User: The target is a YceI-like lipid/polyisoprenoid-binding protein from Amycolatopsis, and the binder is a 70-residue minibinder.

Target: MPAETRFLPAAGDLALADPSSMDIDGRYTVRPGRCVTELTTRLFGIRWPHARLTVDHAVFTVSAEGATLAVELATASLRTPFPLPAKVVTGQGGLCAGESPSLGFTSDEVRIQDGVHITGRVAIGDSARDLVLDGELRHPERGHVILWLRGTLPPPRRPLRTGNPIVRLLARRPIRVEFAAEFVR

Starting binder: MSEEEAVEEVLRKLRKLAKSEELNSEEIREIVEAVKNSERVRQAFWLFFVRDGGKMSPKIRREFYRLLDE

Here is the predicted structure of the unmutated complex.
């Protein structure tokens, strides 16, 4: 069993030991090359289109006062697998990359129980949207944690200004977010 | 081979390895080399590894960690 790499016993990643003996307290930064954020939409029951963003910077903290997560994504790294424009994901009505060089997520609350539950906000231009992330924390070795989080960004409040009806339809769909990153202290 | 084709080939190999209990070091080395040579392959690999790496045998996962850390 690979308990030595990523696994803690059955009650979740923090359940191996009491909080004082787990030694996960600290300030972690994302490990370059072991991080990704994926954005997808669903239309007709199919995941459309996949875009992957580079994580510019991310910090995860754990202390007696609680935990926090902050993530900055490079919108310039946005790639879609087919000719749907990045604007479907990042345009005026979506993640508005034109007004900001990056997208930021800042947690409001982090709960680490039988998994990870995070509430917070995604900053887009001069506005923000609520985002709830659920997933797991893995502790593959001392000084390393892996967060695997999923959530859904609600559709934008303002419709995308476009004459393309297919783009308009896609821009009204919620965006699924998946974040997977290894953090080190 | 285009980066998109390289991504799909790596994912195909990973899905096969996730069903296998047999250690195939040559195939693992091929995947790791592709990961080191392309950012898009690396991103796709990491996401798969976090999503579905638990389905791989521990022996295979340890070999990936070993080669990736070189």
């Amino acid at each position: 069993m690979p308990a030595e790499t990523r696994f803690l016993p059955a009650a979740g990643d923090l359940a191996l030991a009491d909080p004082s003996s787990m030694d996960i307290d600290g300030r972690y930064t994302v490990r370059p090359g072991r991080c990704v954020t994926e954005l997808t939409t669903r239309l007709f029951g199919i995941r459309w289109p996949h875009a992957r963003l580079t994580v510019d910077h991310a910090v995860f903290t754990v202390s007696a006062e609680g935990a926090t997560l902050a993530v900055e994504l490079a919108t310039a790294s946005l790639r879609t697998p087919f000719p749907l424009p990045a604007k479907v994901v990042t345009g005026q009505g979506g993640l508005c990359a034109g007004e900001s060089p990056s997208l930021g997520f800042t947690s409001d609350e982090v709960r680490i129980q039988d998994g990870v539950h995070i509430t917070g906000r995604v900053a887009i231009g001069d506005s923000a949207r609520d985002l709830v992330l659920d997933g797991e924390l893995r502790h593959p070795e001392r000084g390393h944690v892996i967060l695997w989080l999923r959530g859904t960004l609600p559709p934008p409040r303002r419709p995308l200004r476009t004459g393309n009806p297919i783009v308009r339809l896609l821009a009204r769909r919620p965006i699924r977010v998946e974040f997977a990153a290894e953090f080190v202290r | 081979m285009s980066e998109e084709e390289a991504v799909e080939e790596v994912l195909r190999k990973l899905r096969k390895l996730a069903k296998s209990e047999e250690l195939n070091s040559e195939e693992i080395r091929e995947i790791v080399e592709a990961v080191k040579n392309s950012e898009r392959v690396r991103q796709a690999f990491w996401l798969f590894f976090v999503r579905d790496g638990g389905k791989m045998s521990p022996k295979i996962r340890r070999e990936f960690y070993r080669l990736l850390d070189e």

What is the site like?

Expert: It is a patch of strands and loops. Target V36, I146, W148 and A180 offer nonpolar surface among charged residues, including R34, E38, R52, R79 and E178. The binder meets it mainly with helix 3, while D69 on helix 4 pairs with target R31 and R34. All structures and outcomes here are computed predictions, not experimental measurements.

User: How does the binder fare with V50L/Y65L?

Expert: V50 rests on target I146, W148 and A180, its backbone hydrogen bonding to R138, while Y65 grazes target R34 and I146. The variant comes out far behind the start in the prediction, with no reliable placement. Leucine may be too long for valine's spot, though the edits cannot be separated.

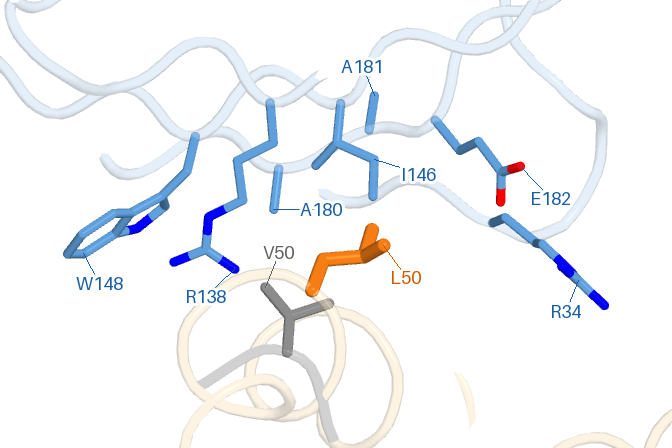
V50L near target I146, W148 and A180, with the old side chain gray, the new one orange and target residues blue. Each close-up shows one of several predicted models, with close polar atoms joined by dashes; the text counts only contacts that most of the models share.

User: What about E39I/R51Q?

Expert: E39 brushes target T54, and R51 lies against target W148 with salt bridges to E38 and E178. In the prediction, this pair comes out behind. The pose shifts, and I39 still only brushes T54. Q51 keeps W148 and hydrogen bonds to E178, but a neutral amide probably cannot replace the charge pairing.

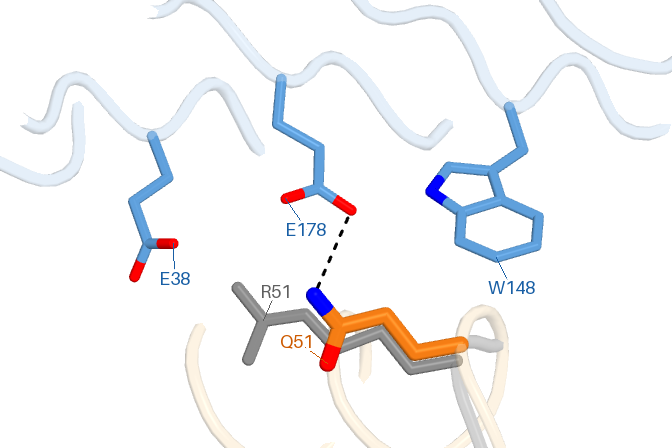
R51Q with target E38, W148 and E178.

User: And L47F/R61K/R62N/L68F?

Expert: L47 nestles among target V36, E38, R52 and E178. On helix 4, R61 and R62 have no lasting partner, and L68 skims target R34. The variant comes out far behind in the prediction, without a dependable pose. A rigid ring at 47 may crowd the interface, but it is only one suspect.

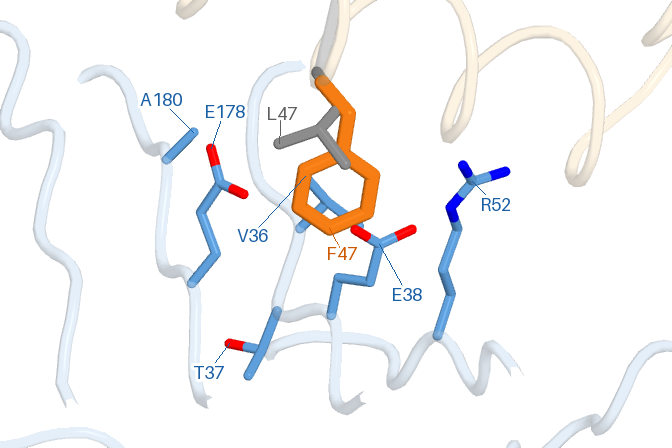
L47F overlaid on the earlier pose, near target V36, E38 and E178.

User: What happens with Q43L/L47H/V50W/R61F?

Expert: Q43 leans on target V36 and R52, L47 and V50 cover the central strands, and R61 is free. The prediction puts this variant far behind, and no convincing complex forms. Tryptophan and histidine may be too bulky for these closely packed positions.

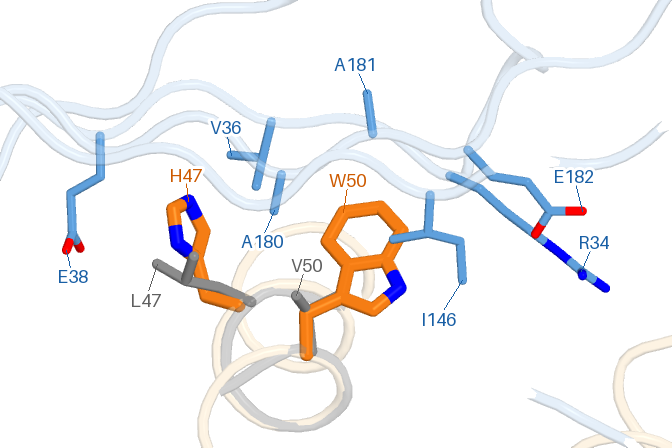
V50W and L47H overlaid on the earlier pose, near target V36, I146 and A180.

User: How about R42Y/W46F?

Expert: R42 touches target G33. W46 lies against target R34, C35, A180 and E182, hydrogen bonding to the backbone of R34 and A180. Together the edits come out far behind in the prediction.

In a shifted pose, Y42 touches target G33 and R34, and F46 meets P9, R34, A180 and A181. Binder E4 and E8 gain salt bridges to target R52, but binder V50 leaves A180 and D69 loses R31. Phenylalanine lacks tryptophan's ring NH, so the missing backbone bonds may let the helix slide.

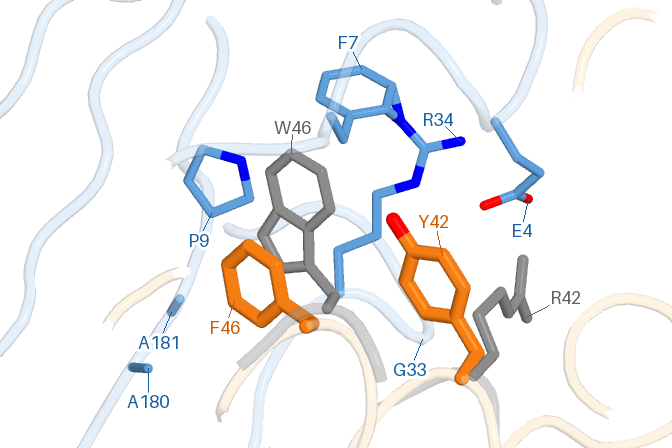
W46F and R42Y near target G33, R34 and A180, with the old binder overlaid on the new pose.

User: What does V50I/R61D do?

Expert: V50 sits on target I146, W148 and A180, and R61 has no regular contact. This one comes out far behind in the prediction, its placement uncertain. Even one extra carbon at 50 may be too much, although the charge reversal at 61 could also be responsible.

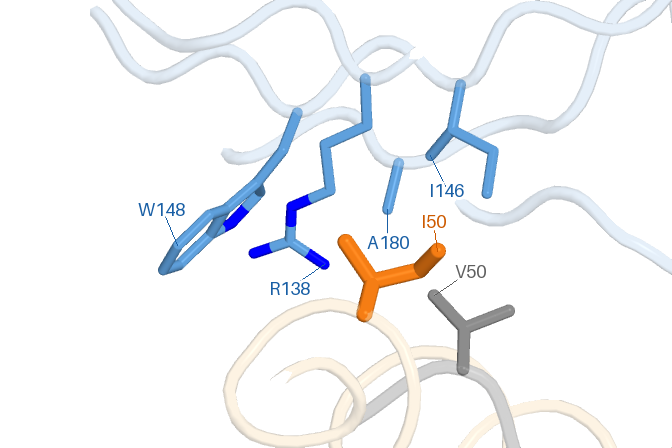
V50I with target R138, I146, W148 and A180.

User: And L14M/A44S?

Expert: L14, on helix 1, makes no lasting target contact, and A44 just reaches target R52. The variant comes out ahead in the prediction and becomes the running best. S44 hydrogen bonds to R52, while M14 stays off the interface. A small hydroxyl beside the arginine plausibly helps, though M14 could contribute indirectly. Binder R51 also now lies near the like-charged target R47.

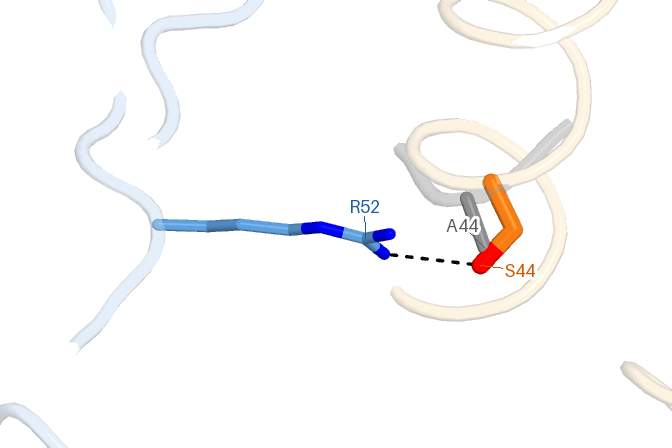
A44S beside target R52.

User: Starting from there, what about L47A/R51H/Y65P/D69E?

Expert: L47 covers target V36, E38 and E178, and R51 pairs with those glutamates. Y65 rests on target R34 and P140, and D69 pairs with R31 and R34. In the prediction, the set comes out far behind the running best. The binder sits differently: A47, H51 and E69 hold no stable contacts, and P65 merely grazes target F44 and L169. Packing and charge pairs probably fail together, and proline may disrupt helix 4.

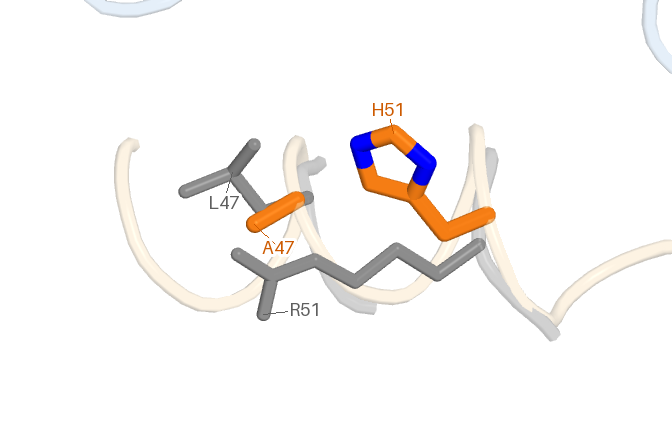
R51H and L47A, with the old binder overlaid on the new pose and no target residue close enough to draw.

User: How does V50D/R51A fare?

Expert: Both old residues touch target W148, with V50 also on I146 and A180, and R51 bridging E38 and E178. The variant comes out far behind in the prediction and finds no trustworthy pose. Burying aspartate on nonpolar surface is likely costly, and alanine cannot make salt bridges.

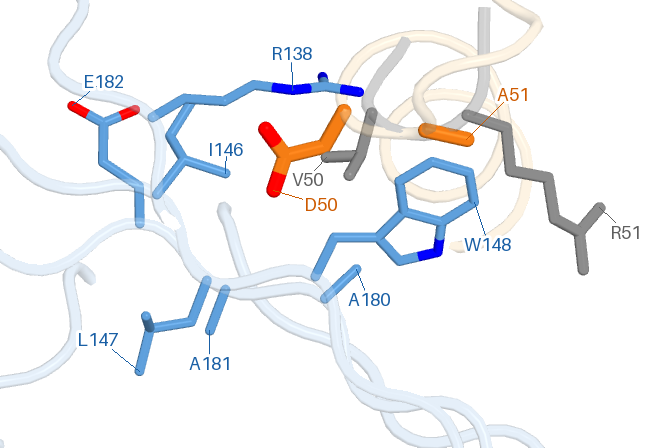
V50D and R51A overlaid on the earlier pose, near target I146, W148 and A180.

User: And S44Q/L47Y/R51A/Y65S?

Expert: S44 bonds to target R52, L47 and R51 both meet target E38 and E178, and Y65 lies on target R34 and P140. The prediction leaves this combination far behind, with its position unresolved. Losing the arginine's charge and adding a ring at 47 are both plausible causes.

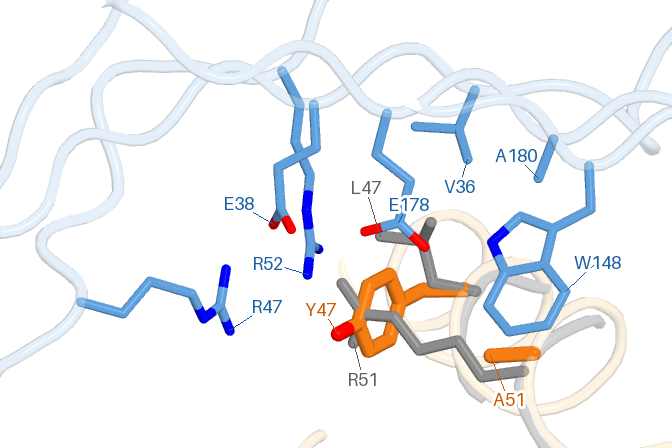
L47Y and R51A overlaid on the earlier pose, near target V36, E38 and E178.

User: What about R40D/L47M/R61F/Y65L?

Expert: R40 grazes target R52, and in the starting design it sat near target R79, another positive charge. L47 covers target V36, E38 and E178, R61 is unengaged, and Y65 touches target R34 and P140. This variant comes out ahead in the prediction and is the new running best.

D40 forms a salt bridge with target R79, which binder E39 now also touches. M47 lies on target V36, E178 and A180, F61 reaches I146, and L65 keeps P140. Complementary charge, a flexible methionine and added nonpolar contact could all help, and none is isolated. Y65L and R61F each appeared in a variant that fell behind, so neither is harmful in every setting.

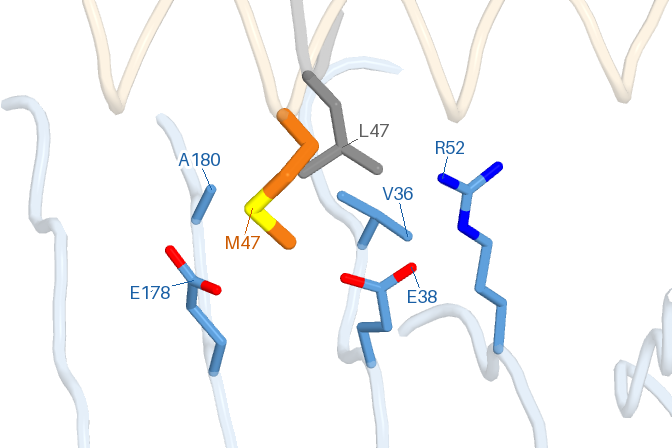
L47M with target V36, E178 and A180.

User: With those carried forward, what does M47E/R51Y do?

Expert: M47 spans target V36, E178 and A180, while R51 lies on target W148 and pairs with E178. The result comes out far behind in the prediction, lacking a credible pose. Adding a negative charge and removing a positive one beside E178 probably turns attraction into repulsion.

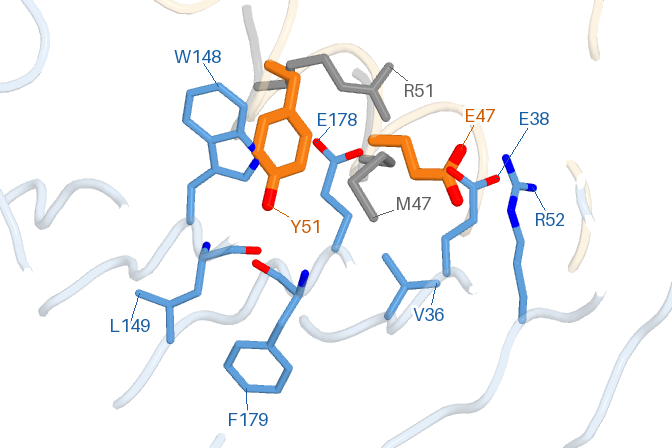
R51Y and M47E overlaid on the earlier pose, near target E38, W148 and E178.

User: And M47I/V50L/F61Y/R62Y?

Expert: M47 and V50 share target A180, V50 and F61 share target I146, and R62 skims target P140. These edits come out far behind in the prediction, and the binder has no settled placement. Positions 47 and 50 stay nonpolar, which suggests shape matters too, though the tyrosines may share the blame.

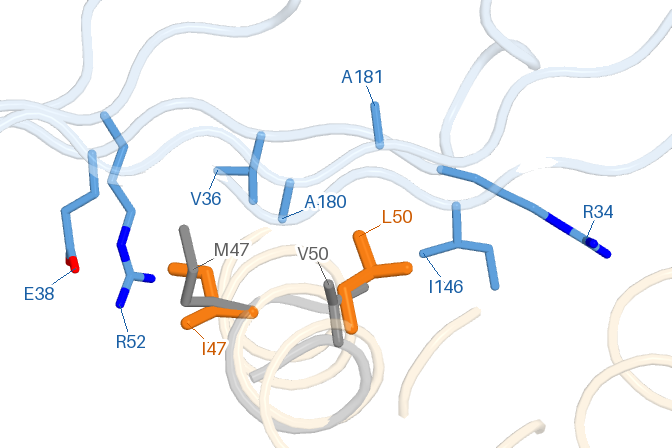
V50L and M47I near target V36, I146 and A180.

User: How about D52N/L67V?

Expert: Neither D52 on helix 3 nor L67 on helix 4 touches the target consistently. The pair comes out ahead in the prediction, becoming the running best. N52 and V67 make no lasting target contacts either, so the contacts do not explain the gain.

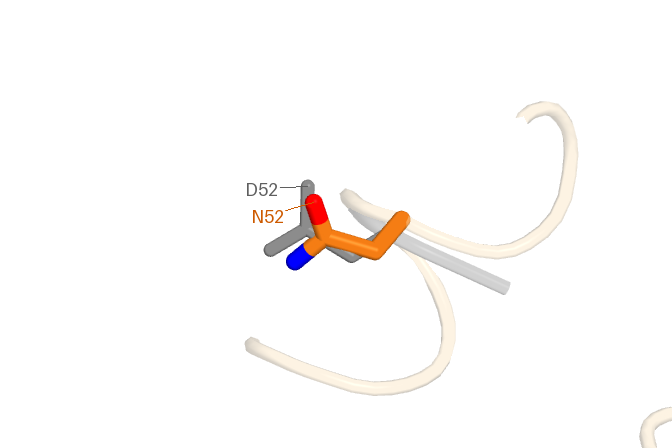
D52N, with no target residue close enough to draw.

User: From that design, what happens with M47A/L68E?

Expert: M47 covers target V36, E178 and A180, and L68 leans on target R34. In the prediction, the variant comes out far behind, with no reliable pose. Alanine likely leaves a gap in the center, and glutamate gives up leucine's nonpolar packing.

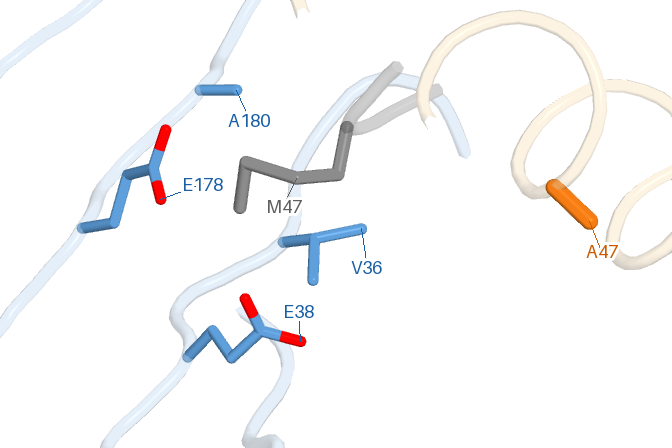
M47A overlaid on the earlier pose, near target V36, E178 and A180.

User: And W46V/R51F?

Expert: W46 bonds to the target backbone at R34 and A180 and also touches C35, V36 and E182. R51 pairs with target E38 and E178 beside W148. The prediction has this pair far behind, without a well-defined complex. Valine offers neither a broad ring nor a side-chain donor, and phenylalanine has no charge, so two likely anchors go at once.

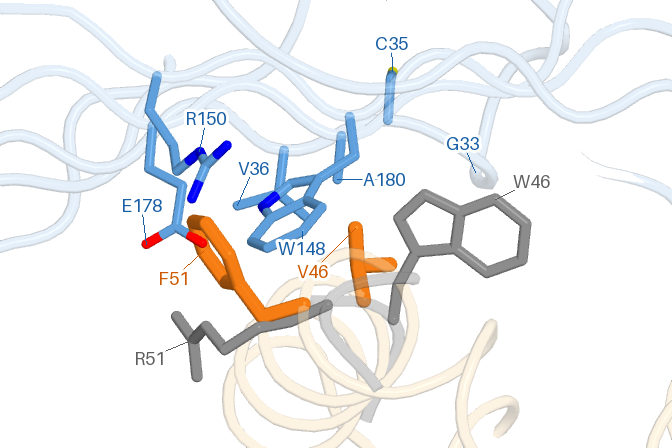
W46V and R51F overlaid on the earlier pose, near target C35, V36, W148 and E178.

User: What about R42M/R51E?

Expert: R42 now hydrogen bonds to the backbone of target G33, and R51 bridges target E38 and E178. This variant comes out far behind in the prediction, its docking uncertain. E51 would probably repel both glutamates, and methionine cannot donate arginine's hydrogen bond.

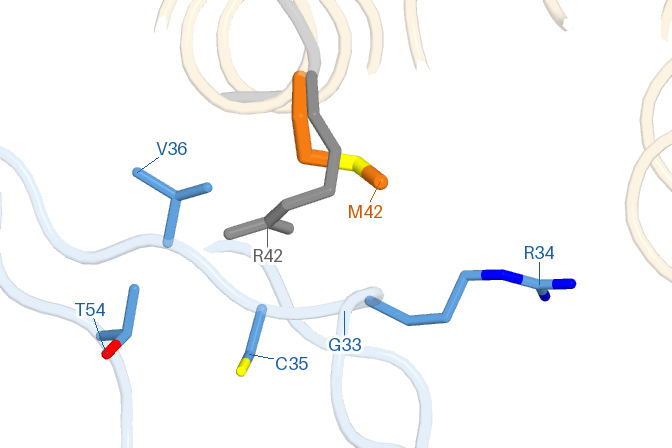
R42M overlaid on the earlier pose, near target G33 and R34.

User: How does S44E/L68I fare?

Expert: S44 hydrogen bonds to target R52, and L68 rests on target R34. The two come out far behind in the prediction. Yet E44 makes a salt bridge with R52, I68 keeps R34, and binder W46 adds target A181. Meanwhile binder F61 loses target I146, and binder R51 ends up near the like-charged R52. Those costs may outweigh the new salt bridge.

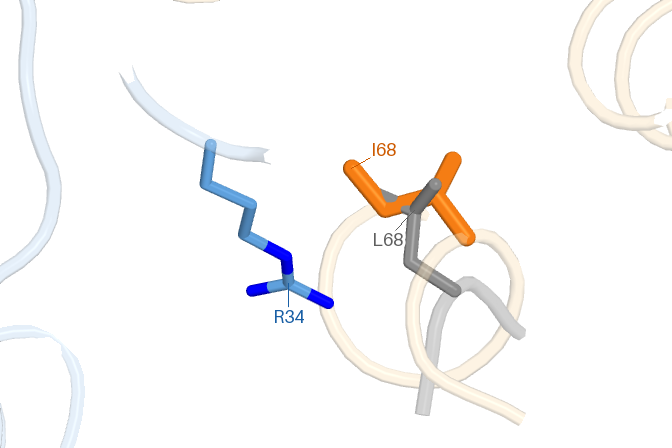
L68I beside target R34.

User: Which design is best overall, and what does this target want?

Expert: The best carries L14M/R40D/A44S/L47M/D52N/R61F/Y65L/L67V. It comes out far ahead of the start in the prediction, with a confidently modelled interface.

Final binder: MSEEEAVEEVLRKMRKLAKSEELNSEEIREIVEAVKNSEDVRQSFWMFFVRNGGKMSPKIFREFLRVLDE

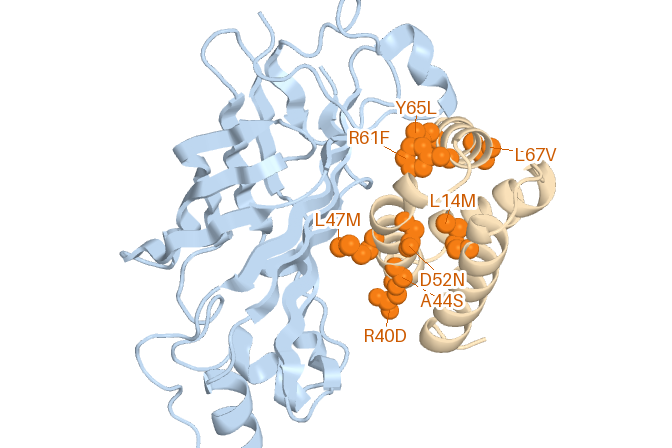
The whole final complex, with the target pale blue, the binder pale orange and side chains that differ from the start as orange spheres.

The predictions favor a closely fitted helix 3. That means tryptophan at 46 bonding to the target backbone, methionine or leucine at 47 over target V36, compact valine at 50 on target I146, W148 and A180, and arginine at 51 facing target E38 and E178.

Around that core, they favor binder D40 opposite target R79, R42 at target G33, and a small hydrogen-bonding S44 beside target R52. On helix 4, nonpolar F61, L65 and L68 cover target I146, P140 and R34, while D69 pairs with target R31 and R34.

They disfavor rings, acids or alanine at 47, larger or charged residues at 50, longer side chains at 44, and replacing W46 or R51. Because every variant combines edits, these preferences are inferred from patterns across variants.